Researcher: The target is the single-stranded DNA-specific exonuclease of Gammaproteobacteria, possibly just one domain of it.

Target sequence: MLARGGQMFPEPLFDGHFRLLQQRLVGERHLKVMVEPVGGGPLLDGIAFNVDTALWPDNGVREVQLAYKLDINEFRGNRSLQIIIDNIWPI

Starting nanobody, numbered sequentially along the chain: QVQLQESGGGLVQAGGSLRLSCAASGSIFDNNIMGWYRQAPGKEREFVAGIYGPTIPSYADSVKGRFTISRDNAKNTVYLQMNSLKPEDTAVYYCAVIGLGSPYASRRPNTDYDYWGQGTQVTVSS

Predicted starting complex, target first:
């Protein structure tokens, strides 16, 4: 038996500090966002699944800590980077 | 217009399994979430599982390890494999397609949409 009887390991999870530039609920419970890494870098589109809708969206929140995965999406021959947010915290 | 056809619901004993299917027809944005929500009597509708694009699943904590979402993009069909079912899984299960329109950075108008199925009953007897 390997890896405890076949239990899958989690995908890599990144974390970081971002400026929260845009936010909107989609599908009742998911937060579609645009963020910018603090300290520079490209603007990123992202989706946070199943947020607490009593807390999000919150137009007073300007910066967030994110725990996220990377996704490379292909559209019409072009590749783009998006983030899939597992956790979002206001700073 | 997007139309959703759900199937696979029914009555099952606790510990059993069911597989839900949802076929979507019509024009669907490439950037989308397909997924499942559920609503038990007297409760708010809650997220169960979603799949972003072809490969990125997300699950509610209450179903992790028991439910598996998958997608056949050629058929625009999403599946929910439900194992180790419990009585608290009893609910009407709704399929949803969430079109994520233009990225914010594209400067295009917002065109997000969501469409919902009619629901299929899942009942788990003790």
């Amino acid at each position: 038996m390997l890896a405890r009887g076949g239990q899958m390991f989690p995908e890599p999870l990144f974390d970081g500090h971002f400026r929260l530039l845009q936010q909107r609920l989609v599908g009742e419970r998911h937060l579609k966002v645009m963020v910018e890494p603090v300290g520079g870098g490209p603007l990123l589109d992202g989706i946070a699944f199943n947020v607490d809708t009593a807390l999000w969206p919150d137009n007073g929140v300007r910066e967030v800590q994110l725990a996220y995965k990377l996704d490379i999406n292909e559209f019409r021959g072009n590749r783009s980077l998006q983030i899939i947010i597992d956790n979002i915290w206001p700073i | 217009q997007v139309q959703l056809q759900e199937s696979g619901g029914g009555l099952v004993q606790a510990g059993g399994s069911l597989r839900l299917s949802c076929a979507a027809s019509g024009s669907i944005f490439d950037n989308n979430i397909m997924g499942w929500y559920r609503q038990a009597p007297g409760k708010e509708r809650e997220f169960v599982a979603g799949i972003y694009g072809p490969t990125i699943p997300s699950y509610a904590d209450s179903v992790k390890g028991r439910f598996t979402i998958s997608r056949d993009n050629a058929k625009n069909t999403v599946y929910l494999q439900m194992n180790s079912l419990k009585p608290e899984d009893t609910a009407v299960y709704y399929c949803a397609v969430i079109g994520l329109g233009s990225p914010y950075a594209s400067r295009r108008p917002n065109t997000d949409y969501d469409y919902w199925g009619q629901g299929t009953q899942v009942t788990v007897s003790s």

Modeller: All structures and binding effects here are model predictions, not experimental findings.

Researcher: What do S102->G and D114->S do in the nanobody's CDR3?

Modeller: They are predicted to be neutral. Glycine loses the backbone hydrogen bond that S102 makes to target K32, and D114 only grazes the target to begin with. Neither contact seems essential, and the starting sequence remains the working design.

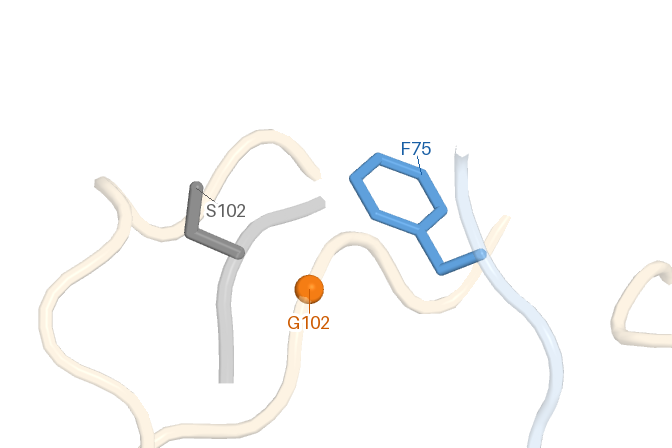
S102->G near target F75, with the old side chain gray, the new one orange and target residues blue. The close-ups each come from a single predicted structure, whose polar contacts are dashed; some don't hold up in repeat predictions, and the text doesn't count them.

Researcher: And P103->L with D114->G, also in CDR3?

Modeller: That is a large predicted loss, with no reliable placement on the target. Both original residues hardly reach the target, so contacts don't explain it. Removing a proline and adding a glycine might loosen the loop.

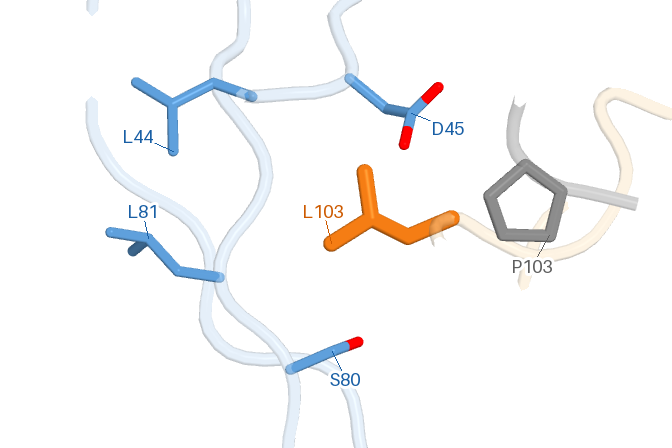
P103->L, overlaid on the earlier pose, with target L44, D45, S80 and L81.

Researcher: Suppose two CDR3 aspartates are lengthened, D112->E and D114->E?

Modeller: The rank is essentially unchanged, so neither is kept. E112 preserves the salt bridges to target R24 and K32, and E114 reaches the backbone of target G27. Meanwhile, the binder's Y104 and N110 lose their hydrogen bonds to R24.

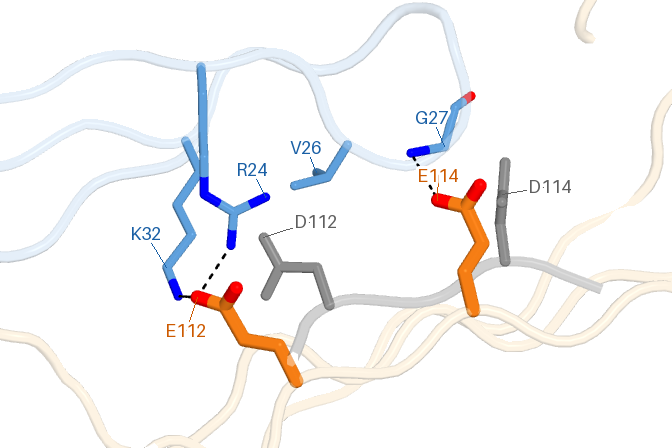
D112->E and D114->E with target R24, V26, G27 and K32.

Researcher: What about Y52->R in CDR2, with I98->L and L100->M in CDR3?

Modeller: This variant ranks far worse and has no dependable pose. Y52 normally lies against target F49, Q82 and I84, while I98 and L100 cover target V26. Arginine may suit that largely hydrophobic first patch poorly, but any of the edits could be responsible.

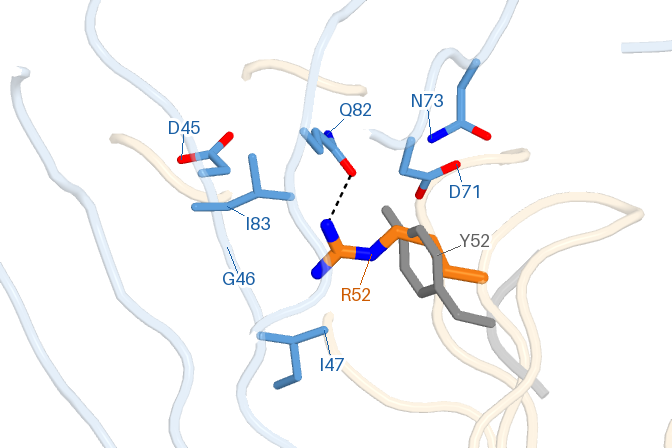
Y52->R with target I47, D71, N73 and Q82.

Researcher: How do Y104->H and R107->G fare in CDR3?

Modeller: They give a predicted gain and become the working design. Histidine leaves the tyrosine's site around target Q22, R24, K32, V33 and M34 and settles against M34 and L43. The binder's G101 and S102 gain hydrogen bonds to target K32 and D45, so a rearranged loop may be the benefit. Position 107 has no lasting contact either way, though its edit could still contribute.

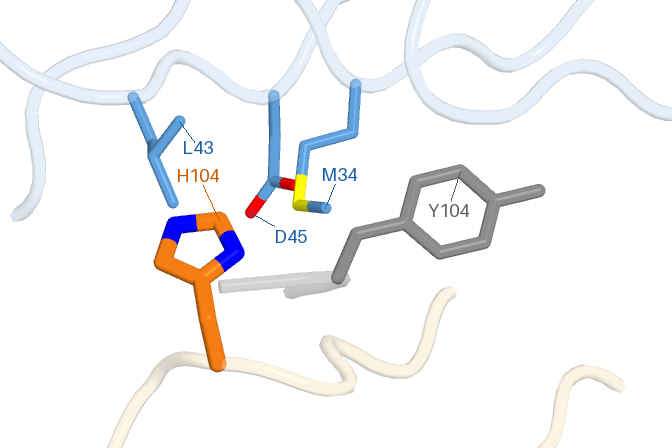
Y104->H with target M34, L43 and D45, the old binder overlaid on the new pose.

Researcher: Does Y52->F with L100->I matter?

Modeller: The pair is predicted to be harmless, and is not kept. Phenylalanine loses the hydrogen bond to target Q82 but retains the nonpolar contacts and adds target I47, suggesting the hydroxyl is dispensable. Residue 100 trades target V26 for K32.

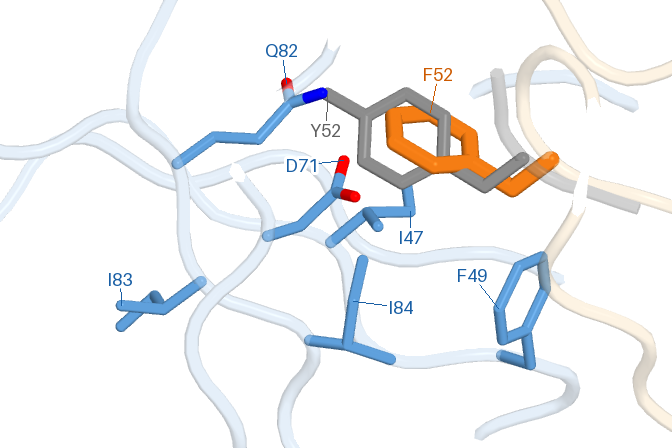
Y52->F with target I47, F49, Q82 and I84.

Researcher: Take I33->L in CDR1, S58->I in CDR2, and G99->M and P103->Y in CDR3.

Modeller: Together they are predicted to boost binding greatly, and all enter the working design. Where proline scarcely made contact, Y103 fills the site Y104 vacated, along target Q22, R24, K32, V33 and M34, and hydrogen-bonds to R24 and, through its backbone, D45. L33 rests on target H30 and F49, I58 offers F49 a more hydrophobic neighbor, and M99 has no stable contact. The tyrosine is a plausible contributor, but is not isolated here.

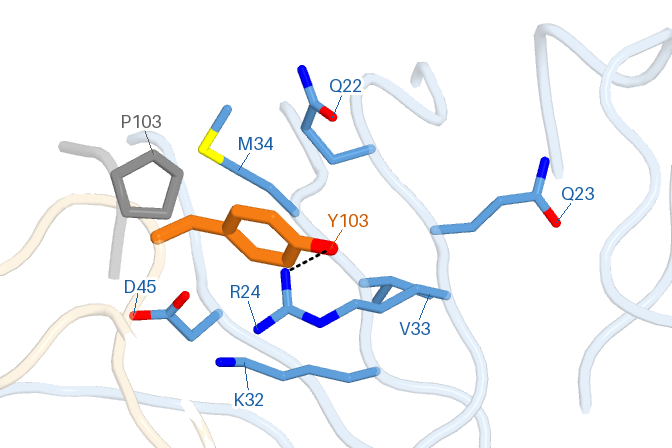
P103->Y with target Q22, R24, K32, V33, M34 and D45.

Researcher: What follows from I56->L in CDR2, plus I98->L and G101->K in CDR3?

Modeller: Predicted binding falls sharply. L56 gains contact with target I84 and L98 stays on G27, but residue 101 switches its backbone hydrogen bond from target K32 to R24. The binder's F29 and N31 also let go of target F75, N73 and Q82. Lysine may fit badly near those basic residues, though the cause is uncertain.

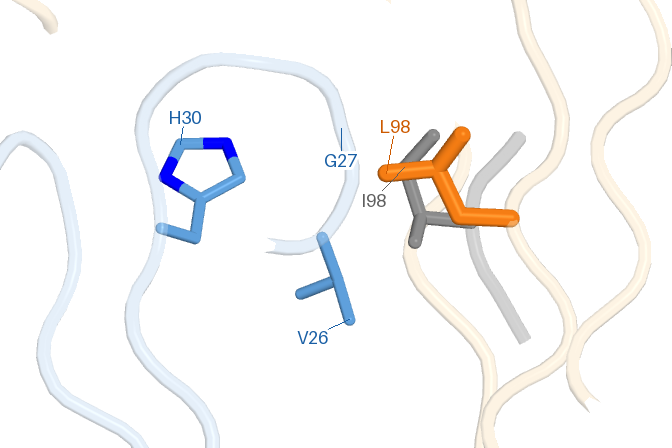
I98->L with target V26, G27 and H30.

Researcher: And D30->S and L33->K in CDR1, with Y103->S?

Modeller: They are predicted to be strongly deleterious, leaving no trustworthy pose. D30 has little contact to lose. However, serine cannot fill the tyrosine's site, and lysine puts a charge where leucine meets target F49. Either could matter.

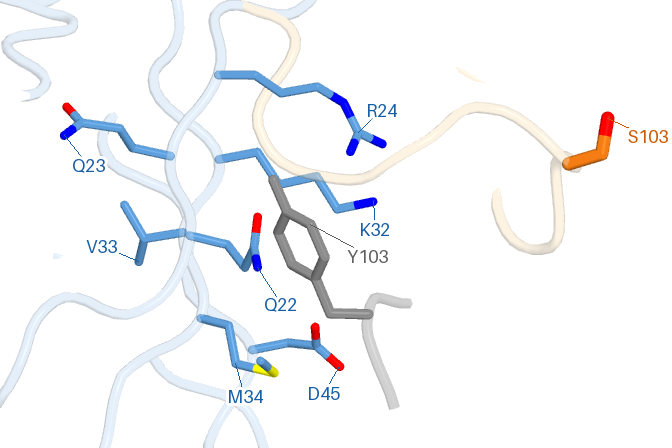
Y103->S, overlaid on the earlier pose, with target Q22, R24, K32, M34 and D45.

Researcher: What of L33->I, Y52->L, L100->I and, in CDR3, R108->G?

Modeller: They rank level with the working design, which stands. I33 keeps target F49, L52 keeps F49 and I84, and I100 keeps V26 and I47, so position 52 apparently needn't be aromatic. R108's hydrogen bonds to target N73, N78 and S80 disappear without evident cost.

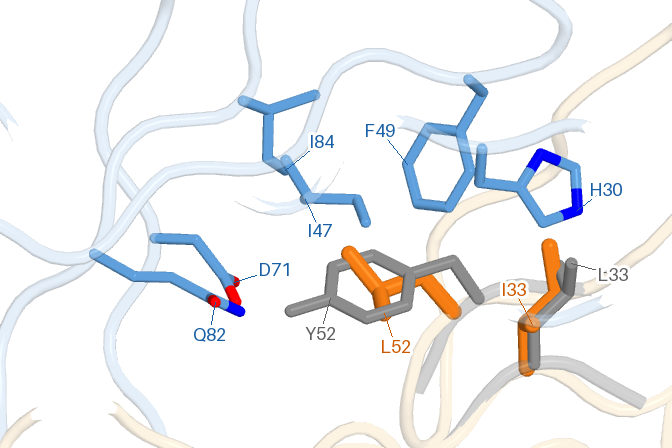
Y52->L and L33->I with target H30, I47, F49 and I84.

Researcher: How about Y52->P with Y103->L?

Modeller: The prediction is a heavy loss. Proline retains target F49 but loses I84 and Q82, while L103 merely brushes target Q22. Both patches are left less covered, so the blame can't be assigned to one.

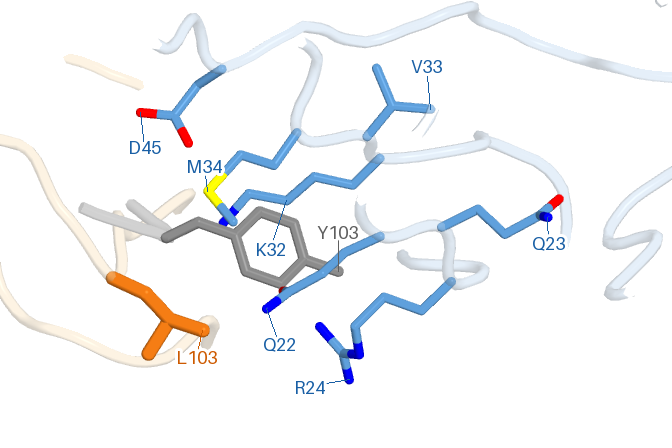
Y103->L with target Q22, R24, K32, M34 and D45.

Researcher: What happens with H104->A, R108->W and P109->L, all in CDR3?

Modeller: The predicted effect is neutral, and they are set aside. Alanine gives up target M34 and L43 but bonds to D45 through its backbone. W108 moves onto M34, perhaps compensating, while positions 108 and 109 both leave target F75.

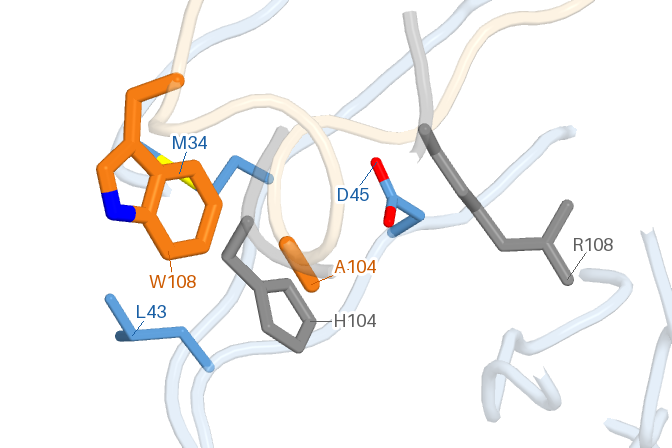
R108->W and H104->A with target M34, L43 and D45, the old binder overlaid on the new pose.

Researcher: And I58->Y with H104->E?

Modeller: That ranks much worse. Y58 still meets target F49, but the binder's L33 loses it, and E104 makes no sustained contact. Since alanine was tolerated at 104, the histidine's loss alone seems insufficient. Repulsion from target D45 or crowding by Y58 may be involved.

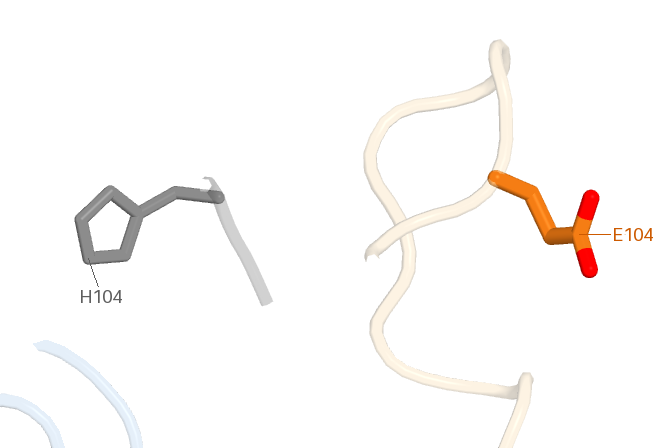
H104->E, the old binder overlaid on the new pose, with no target residue close enough to draw.

Researcher: What do Y52->E and P109->V do?

Modeller: They are predicted to diminish binding severely. Glutamate keeps target F49 and the Q82 hydrogen bond, but loses I84 and sits near the like charge of target D71. V109 leaves target F75, as leucine did without harm, so I suspect the glutamate.

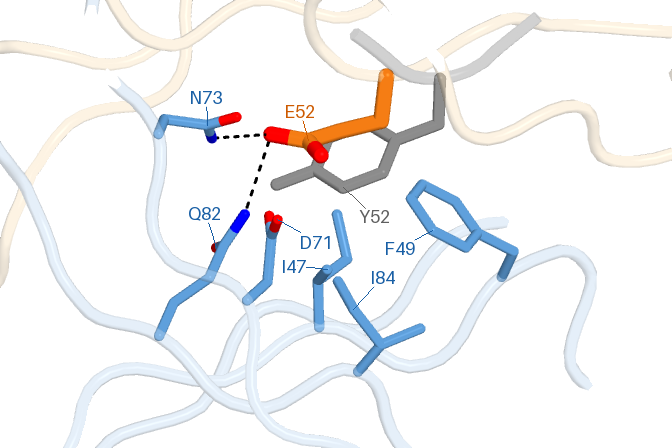
Y52->E with target F49, D71, Q82 and I84.

Researcher: Consider N31->P in CDR1, Y52->V, R108->W and D112->P.

Modeller: A large predicted loss results, and the pose shifts. P31 cannot hydrogen-bond to target Q82, V52 no longer reaches target I84, and P112 forfeits the salt bridges to target R24 and K32. W108 moves to target Q22, K32, V33 and M34, possibly competing with the binder's Y103. These effects can't be separated.

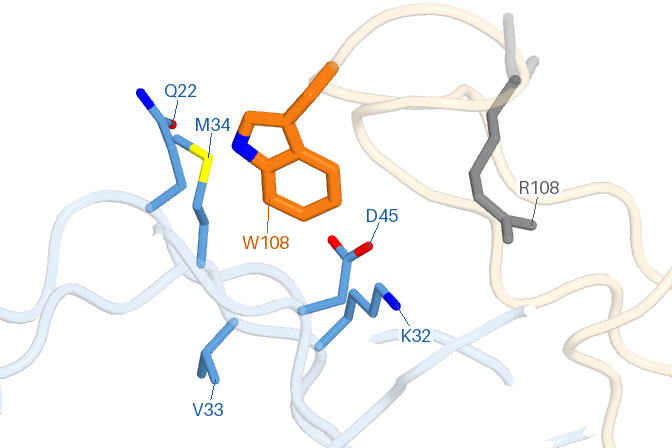
R108->W with target Q22, K32, V33 and M34, the old binder overlaid on the new pose.

Researcher: What about L33->V, G101->N, Y103->D and R108->N?

Modeller: The variant ranks worse. D103 replaces the ring's broad contact with a negative charge near target D45, a likely penalty. V33 keeps target F49 but loses H30, N101 loses the backbone bond to target K32, and N108 disengages.

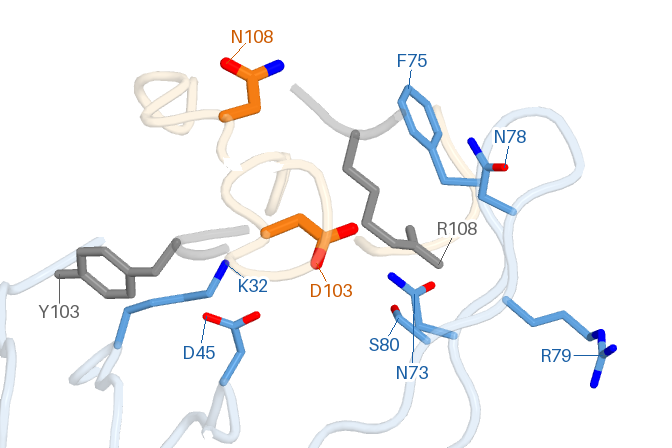
Y103->D and R108->N with target K32, D45, N73, F75 and S80.

Researcher: And F29->T in CDR1, with Y103->F, P109->S and N110->G in CDR3?

Modeller: These are predicted to be harmless, with no gain to keep. F103 fills the tyrosine's site without the hydrogen bond to target R24, so the ring seems to be what counts. Positions 29 and 109 release target F75 at no apparent cost, and 110 remains marginal.

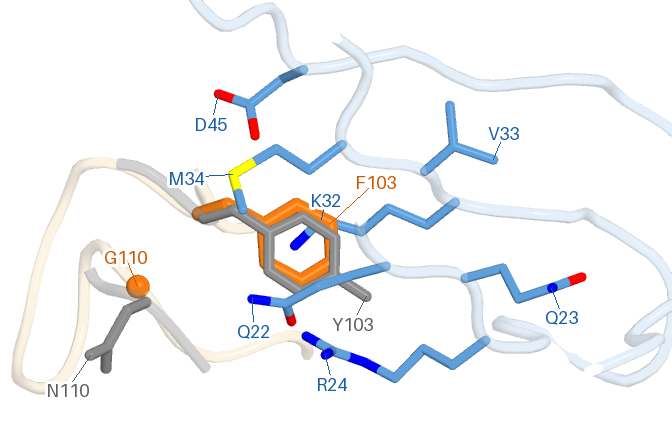
Y103->F and N110->G with target Q22, R24, K32, V33 and M34.

Researcher: How do F29->D, L100->G, Y103->W and H104->Y compare?

Modeller: They are predicted to be very harmful. W103 keeps target R24 and K32 but loses Q22, V33 and M34, while Y104 takes up Q22 and M34, so the rings may compete. Glycine also strips the hydrophobic cover from target V26 and I47, and D29 leaves F75. Tryptophan alone can't be blamed.

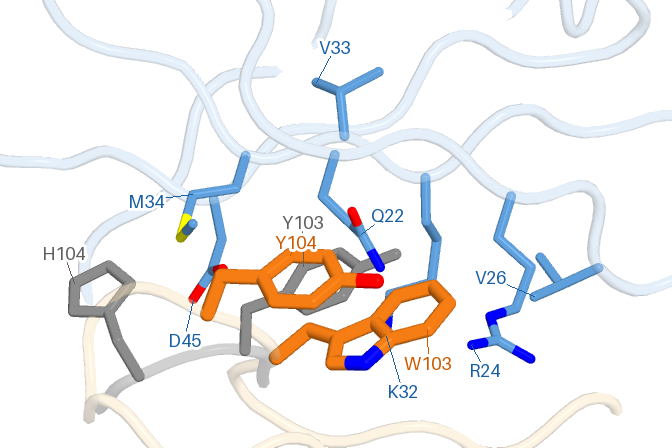
Y103->W and H104->Y with target Q22, R24, K32, V33 and M34.

Researcher: What about H104->T, P109->S and D114->E?

Modeller: They are predicted to be beneficial and are carried forward. Threonine keeps target M34 and L43, adds L44, and hydrogen-bonds to D45 through both backbone and side chain. E114 reaches the backbone of target G27, while S109 leaves F75. Those two edits appeared earlier in neutral variants, which points toward threonine without proving it.

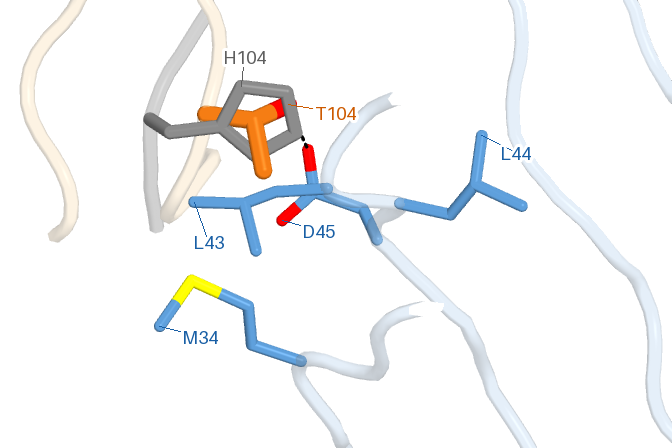
H104->T with target M34, L43, L44 and D45.

Researcher: Which design is best overall?

Modeller: This one, which ranks far better than the start and has a confidently predicted interface. It carries I33->L, S58->I, G99->M, P103->Y, Y104->T, R107->G, P109->S and D114->E.

Final sequence: QVQLQESGGGLVQAGGSLRLSCAASGSIFDNNLMGWYRQAPGKEREFVAGIYGPTIPIYADSVKGRFTISRDNAKNTVYLQMNSLKPEDTAVYYCAVIMLGSYTASGRSNTDYEYWGQGTQVTVSS

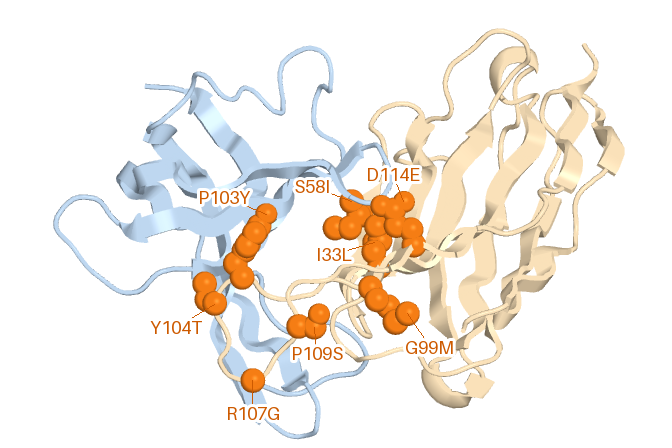
The final complex, target pale blue and binder pale orange, with side chains that differ from the start as orange spheres.

Researcher: What does this target want from a binder?

Modeller: The predictions favor tyrosine or phenylalanine at binder position 103, lying along target Q22, K32, V33 and M34, beside a compact threonine at 104 that pairs with target D45. Around target F49 and I84 they favor hydrophobic residues: leucine or isoleucine at 33, tyrosine, phenylalanine or leucine at 52, and isoleucine at 58. They also favor an acid at 112 for target R24 and K32, and aliphatic residues at 98 and 100 over target V26. The framework's Y37, E44, R45, F47 and W116 hold target G27 through H30, though none is varied. Binder positions 29, 108 and 109 appear more forgiving.

Because the edits come in groups, the warnings are inferences. The predictions disfavor charges at 33 and 52, proline or valine at 52, acids at 103 or 104 near target D45, small or aliphatic residues at 103, and bulky rings at both 103 and 104.